Q: The target is a bacterial HK97 gp10 family phage protein, with this sequence: MAKKVVSSFLEVKNLIEKNVRSGMDAARDEVKPTFEDNVTEYYSVGNPVIYDRTGTLLESPNTTPVSGGGNHFEFKVEMQDSISYHTGTYTGAQVIDATEQGHSGTLGKHGYFAKTEAEIPEIVDRNMSKYLK

The starting design is a 64-residue minibinder: SSEEAKKRAERLLKESEEKAKNNPDIKMLTFIDKGGNALVVRLIERESGGTIVFTALIAELFGN

Predicted structure:
């Protein structure tokens, strides 16, 4: 009796954790290219290369693998601010901020990070529901 | 005990709701798994420095 009950709890717990991890992995795997596509769209408008003539902004997106375990899983979406754009005037963080906010001197399709942030809840919901419904 | 598990799940839900309610940089989505065995809370949190963190927290509705 007691041994069977404990095994049942552990079996259900392990299945739930596996399904949550799988849903998080699927969500992350869709978020990554979505984010990268949004950054690529920056170059689709105007003359966006005042701060970046080589596409260096495209190297900045980072979507981490899912990490954690047990009752806690996470992944992160970020622009890496340590990349040098070699402008002589602005740091990597300042270039990322200027391109995102649309400050004077930047002509690309601004708001790529904000767009990604707005898309993520649906991506996460859809992928998690596939494994948790 | 299942009462202790239920209390932990209720606390997780309440703490997550309060966190999201008072901070526009945090969005909360919750699921109950299809078997009704766990509460899964998902948080979307914008951190300073331009990082977005996606977290899934699990509270089992059974056990100790």
């Amino acid at each position: 009796m007691a041994k069977k009950v404990v095994s049942s709890f552990l079996e259900v717990k392990n299945l739930i954790e596996k399904n949550v991890r799988s849903g998080m992995d699927a969500a992350r795997d869709e978020v990554k290219p979505t984010f990268e596509d949004n950054v690529t769209e920056y170059y689709s408008v105007g003359n966006p290369v005042i701060y970046d003539r080589t596409g260096t902004l495209l190297e900045s997106p980072n979507t981490t693998p899912v990490s954690g375990g047990g009752n806690h899983f996470e992944f992160k979406v970020e622009m890496q601010d340590s990349i040098s754009y070699h402008t002589g005037t602005y740091t990597g963080a300042q270039v990322i901020d200027a391109t995102e906010q649309g400050h004077s001197g930047t002509l690309g399709k601004h708001g790529y990070f904000a767009k990604t942030e707005a898309e993520i809840p649906e991506i996460v919901d859809r992928n998690m529901s596939k494994y948790l419904k | 005990s299942s009462e202790e598990a239920k209390k932990r799940a209720e606390r997780l839900l309440k703490e997550s709701e309060e966190k999201a309610k008072n901070n526009p940089d945090i969005k909360m989505l919750t699921f109950i798994d299809k078997g009704g065995n766990a509460l899964v809370v998902r948080l979307i949190e914008r951190e300073s420095g331009g990082t977005i963190v996606f977290t899934a927290l699990i509270a089992e509705l059974f056990g100790n």

What site does it occupy?

A: The binder's third strand pairs with the target's backbone from N71 to V77. Its side chains also meet target helices bearing hydrophobic I16, V20, M24, I120 and L132, and charged K13, E17, E117 and D125. All structures and binding outcomes here are a model's predictions, not measurements.

Q: What does replacing binder E with Y do, that is, E to Y at position 60?

A: Predicted affinity is lower. This third-strand glutamate lies against target K13, near the like-charged E17. Tyrosine hydrogen-bonds to E17 and reaches target F9 and N71, but the binder shifts and loses contacts elsewhere.

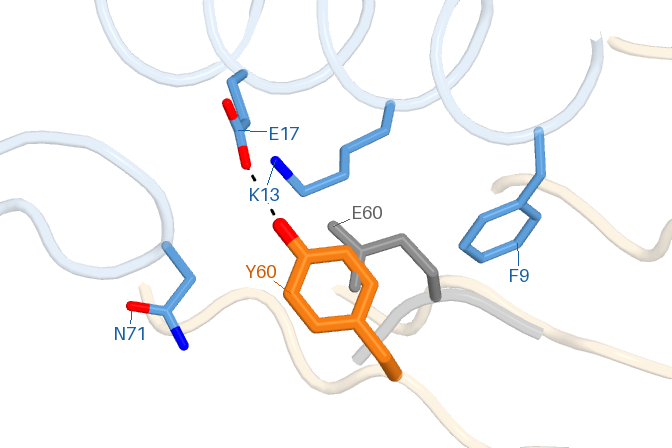
E to Y at position 60, with the old side chain gray, the new one orange, and target F9, K13, E17 and N71 blue. The close-ups each come from a single predicted structure, whose polar contacts are dashed; the text counts only contacts that most of the models share.

Q: And T to K at position 51?

A: Predicted binding is far weaker, with no reliable pose. The third-strand threonine touches target K76 and hydrogen-bonds to E78. A long, positive side chain may sit poorly beside K76.

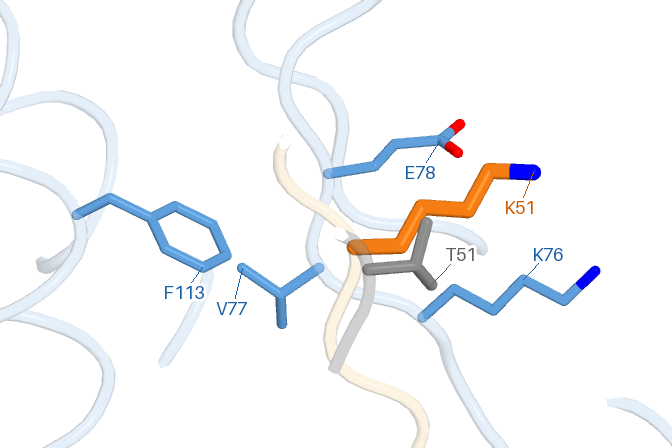
T to K at position 51, with target K76, V77, E78 and F113.

Q: What about F to I at position 54?

A: This variant is superior by the score and becomes the parent, the design that subsequent replacements are made on. Isoleucine keeps the backbone bond to target F75 and trades contact with V77 for M24 and V124. Its branched shape suits strands and may fit this hydrophobic patch better.

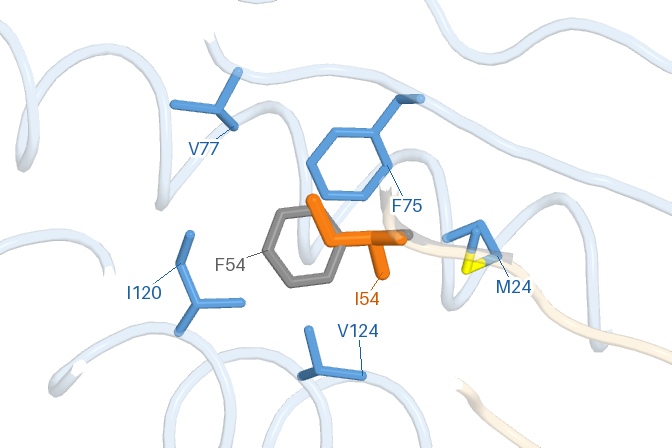
F to I at position 54, with target M24, F75, V77, I120 and V124.

Q: Suppose T to I at position 51 comes with I to Q at position 54?

A: The pair is predicted to be very harmful, and its placement is uncertain. It removes the hydroxyl that bonds to target E78 and puts a polar amide at a hydrophobic contact. Either could be responsible.

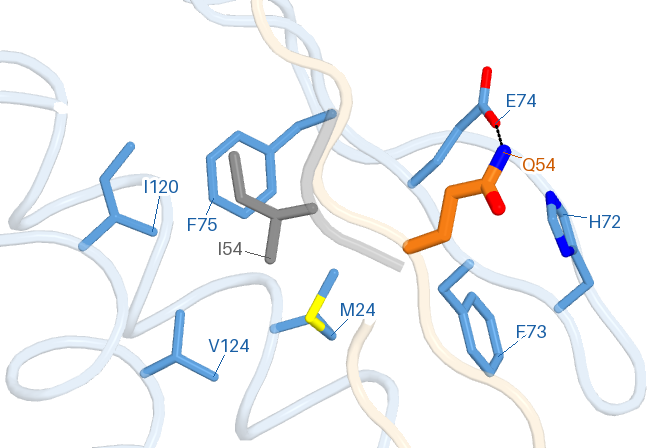
I to Q at position 54, with target residues including M24, F75, I120 and V124.

Q: How does E to Y at position 60 fare on this parent?

A: Predicted affinity is about the same, so the parent stays. Tyrosine rests on target K13 and I16 and hydrogen-bonds to E17, but binder K34 loses its backbone bond to target L132, perhaps offsetting that gain.

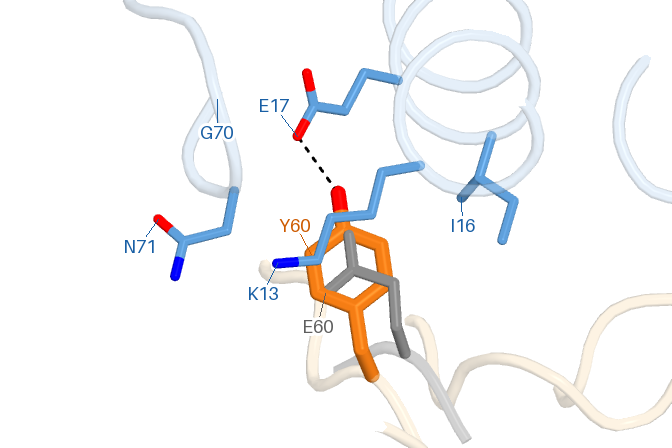
E to Y at position 60, with target K13, I16, E17, G70 and N71.

Q: What happens with V to D at position 53?

A: The variant is expected to be a much weaker binder and has no dependable pose. Valine lies against target E74 and K76. Aspartate may repel E74, and it is also poorly suited to strands.

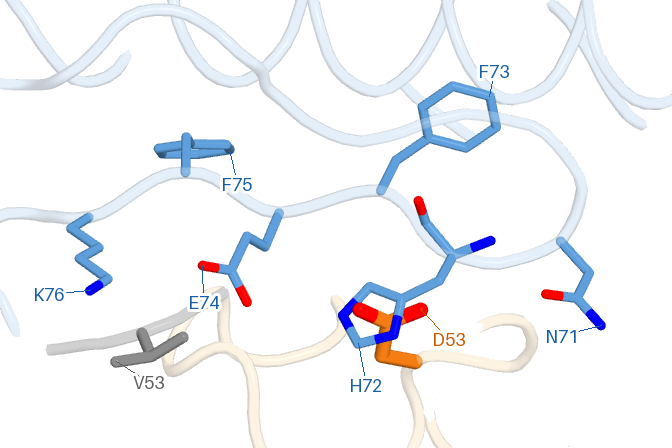
V to D at position 53, laid onto the parent's pose, with target N71 through K76.

Q: And T to L at position 55 with I to E at position 58?

A: Predicted affinity is far lower, and the model cannot place the binder confidently. The threonine touches target H72, while the isoleucine meets V20, F73 and E17. Glutamate plausibly disagrees with those hydrophobic and acidic neighbours, though neither replacement is isolated.

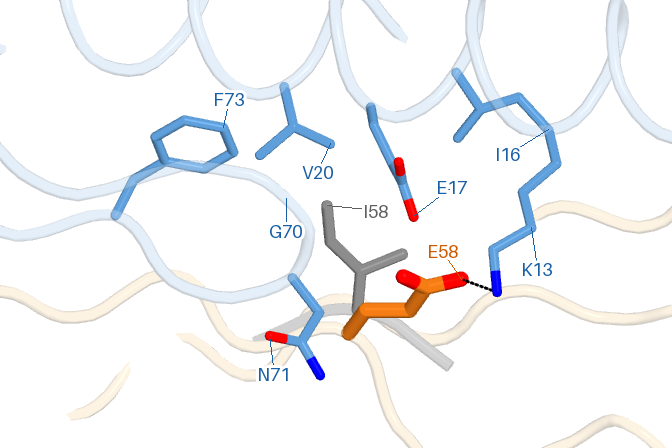
I to E at position 58, with target residues including E17, V20, N71 and F73.

Q: What of I to F at position 54 plus E to Q at position 60?

A: That is inferior by the score. Phenylalanine lacks the isoleucine's contact with target I120, and glutamine meets F9 instead of K13 as the pose shifts. This fits the earlier preference for isoleucine, but both replacements could contribute.

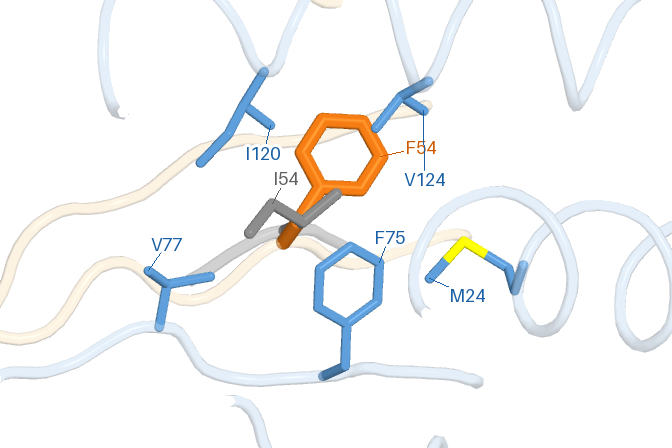
I to F at position 54, with target M24, F75, V77, I120 and V124.

Q: What does N to E at position 37 do?

A: It is predicted to be harmless, though no improvement. Either side chain lets this binder loop touch target V12, so the charge appears tolerated.

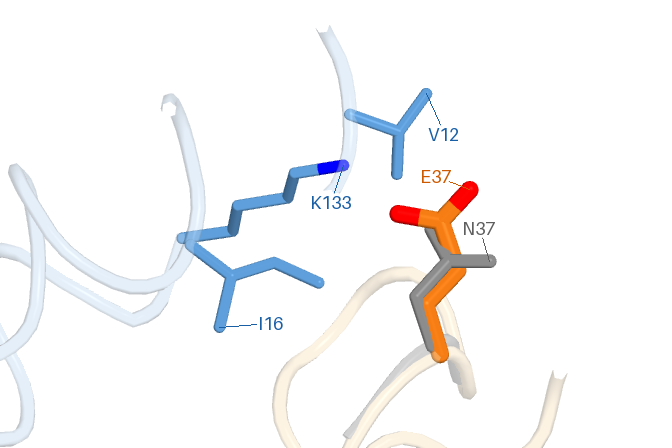
N to E at position 37, with target V12, I16 and K133.

Q: And N to Y at position 37 with R to N at position 46?

A: Predicted binding is weaker. Tyrosine still touches target V12. On the second strand, asparagine loses arginine's contact with target F113 and offers E117 a hydrogen bond in place of a salt bridge. That may be the cost, although tyrosine cannot be excluded.

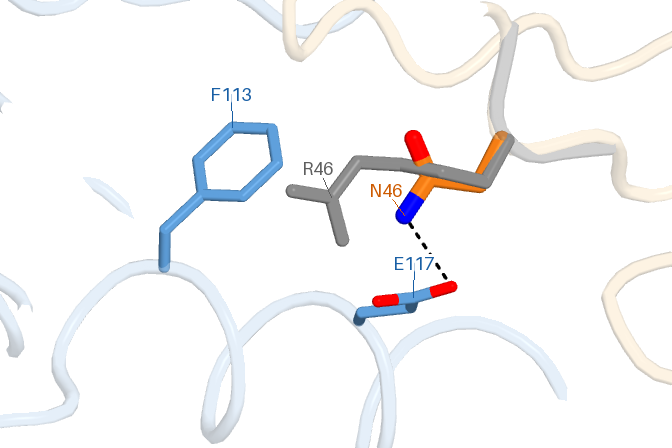
R to N at position 46, with target F113 and E117.

Q: How about V to E at position 53?

A: Predicted affinity is lower. Glutamate keeps contact with target K76 but brings negative charge close to E74, and the pose moves. As with aspartate, repulsion is a likely cause.

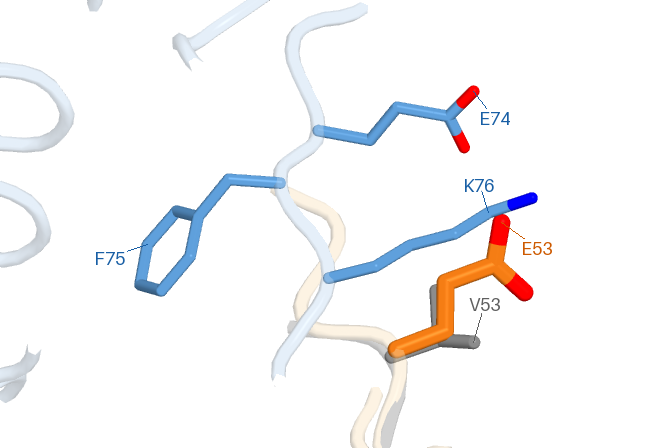
V to E at position 53, with target E74, F75 and K76.

Q: And N to L at position 37?

A: The variant is level with the parent by the score. Leucine only grazes target V12 and I16, so its hydrophobic surface probably goes largely unused.

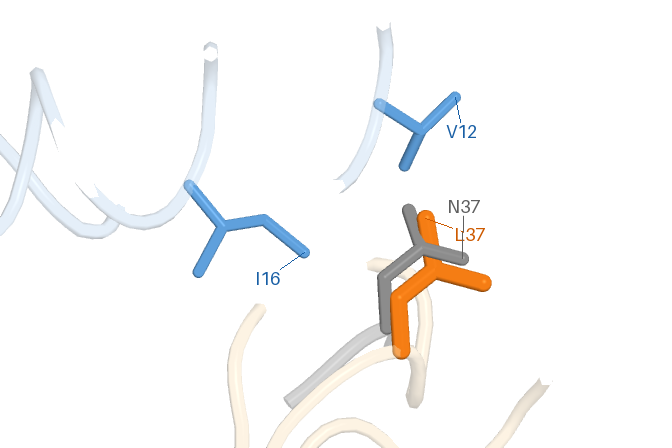
N to L at position 37, with target V12 and I16.

Q: What follows from R to M at position 46 with E to K at position 60?

A: This is expected to be a far weaker binder. Neither new residue holds a consistent contact, so the salt bridge to target E117 and position 60's contact with target K13 both disappear. Their shares of the loss cannot be separated.

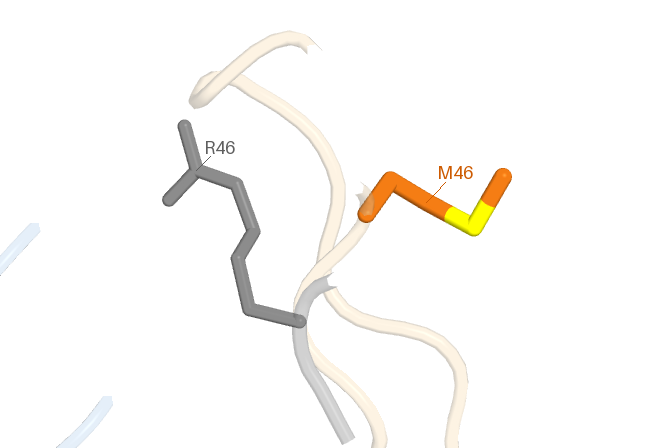
R to M at position 46, with the parent laid onto the variant's pose.

Q: What about V to K at position 53?

A: Predicted binding is essentially unchanged. Lysine touches target K76 but no longer E74. Since both acids are harmful here, the sign of the charge seems to matter.

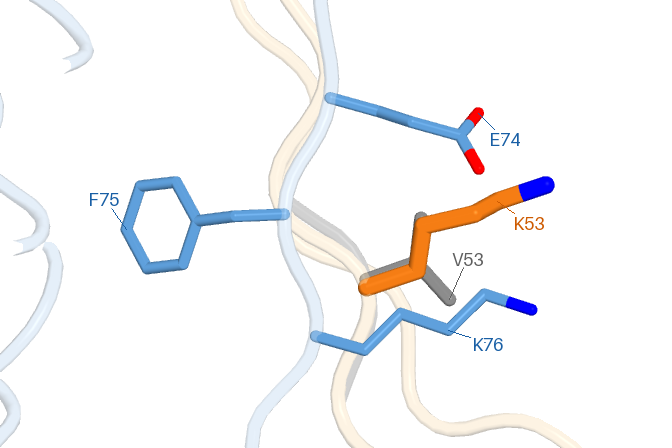
V to K at position 53, with target E74, F75 and K76.

Q: And E to W at position 60?

A: Predicted affinity is similar. Tryptophan removes the like-charge pairing and covers target K13, I16 and E17. Binder I58 and F62 lose contact with target F73 and K13 respectively, possibly cancelling any benefit.

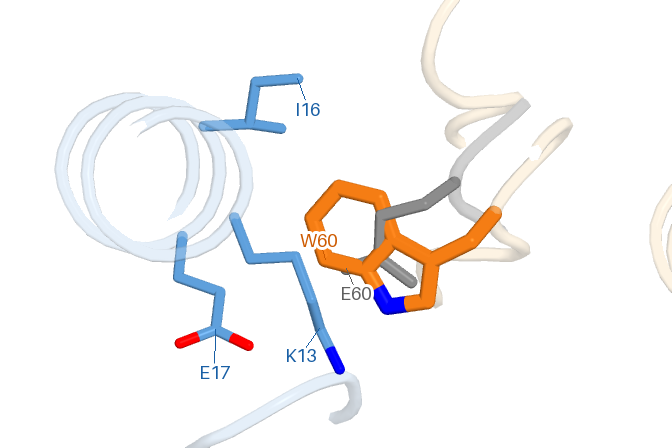
E to W at position 60, with target K13, I16 and E17.

Q: How do E to K at position 47 and G to P at position 49 fare together?

A: They are predicted to be helpful, and both enter the parent. Neither original residue has a steady target contact; lysine also has none, and proline just brushes target F113. Binder G50 gains a backbone bond to target M79, although binder T51 loses its bond to E78. Proline may shape the loop to extend the strand pairing, but the credit belongs to the pair.

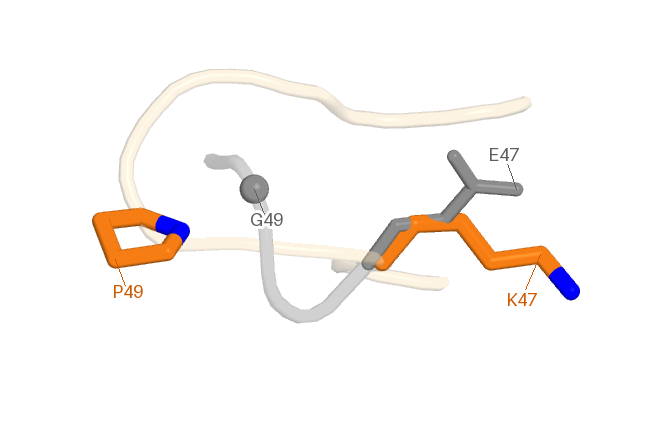
G to P at position 49 and E to K at position 47, with the previous parent laid onto the new pose.

Q: What does E to Q at position 60 do alone?

A: It is predicted to be neutral and is not kept. Glutamine still touches target K13, which suggests that the original charge near E17 costs little.

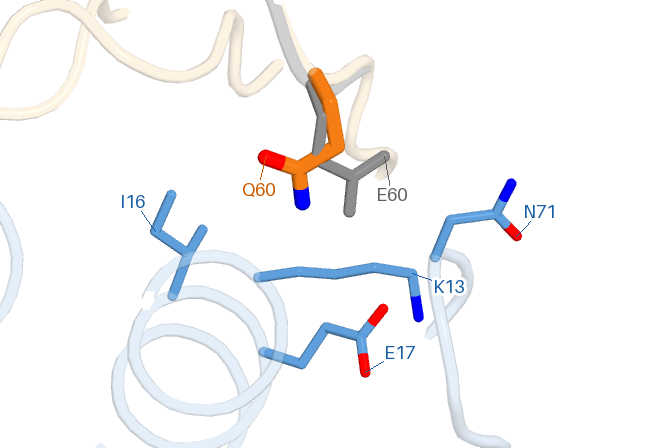
E to Q at position 60, with target K13, I16, E17 and N71.

Q: And R to A at position 42?

A: Predicted binding is stronger, making this the new parent. The second-strand arginine contacts target V124 and M128 and forms a salt bridge with D125, whereas alanine hardly reaches V124. However, binder F31 now meets target D125 and M128, and binder D33 meets target I16. Removing bulk may let the neighbouring strand settle against the helix.

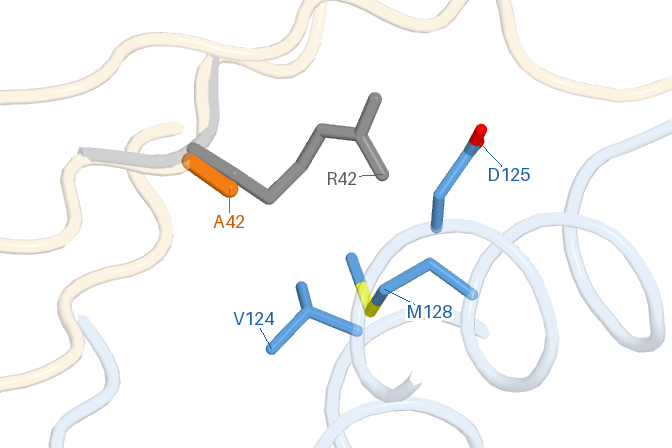
R to A at position 42, with target V124, D125 and M128.

Q: What about T to W at position 55?

A: The two are comparable by the score, so threonine stays. Tryptophan leaves target H72 to touch and hydrogen-bond with E74, while binder V53 loses its E74 contact, apparently an even exchange.

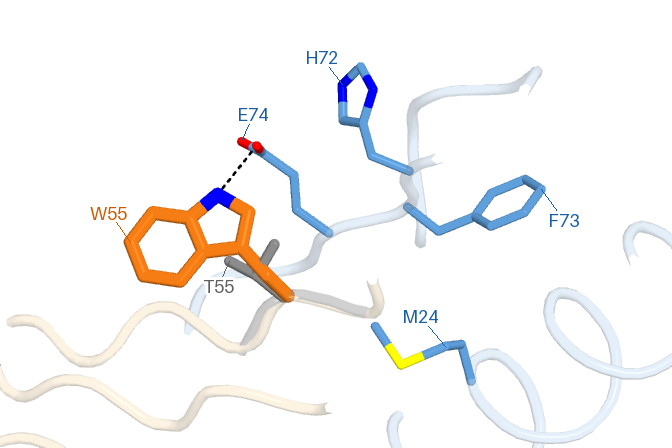
T to W at position 55, with target M24, H72, F73 and E74.

Q: Which design ranks highest overall?

A: It carries R to A at position 42, E to K at position 47, G to P at position 49 and F to I at position 54. Its predicted affinity is far higher than the start's, and its interface is confidently modelled. The sequence is: SSEEAKKRAERLLKESEEKAKNNPDIKMLTFIDKGGNALVVALIERKSPGTIVITALIAELFGN

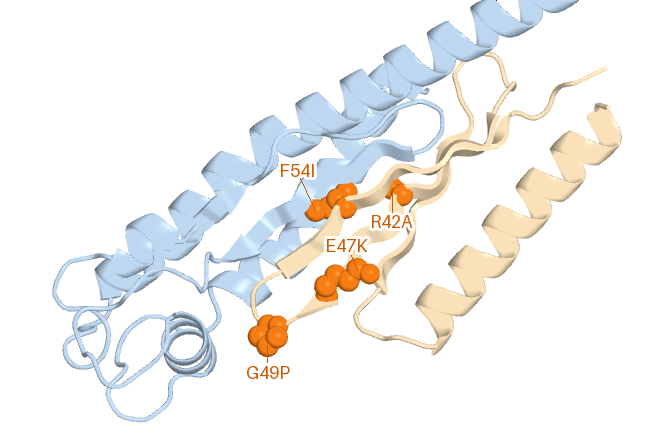
The final complex, with the target pale blue, the binder pale orange and the side chains that differ from the start as orange spheres.

Q: So what does this target want from a binder?

A: The predictions favor backbone pairing from target N71 to M79, through binder G50, I52, I54, A56 and I58. The latter four supply hydrophobic side chains to the target helices, with isoleucine preferred over phenylalanine at 54. They also favor a small residue at binder position 42, with F31 against target M128 and L132, and the combination of binder K47 and P49.

Binder R46 seems worth keeping for its salt bridge to target E117, and polar residues at 54 and 58 seem best avoided, though that evidence comes from paired replacements. Single replacements at binder positions 37, 55 and 60 bring no predicted gain. The clearest things to avoid are lysine at 51 and an acid at 53, beside target E74.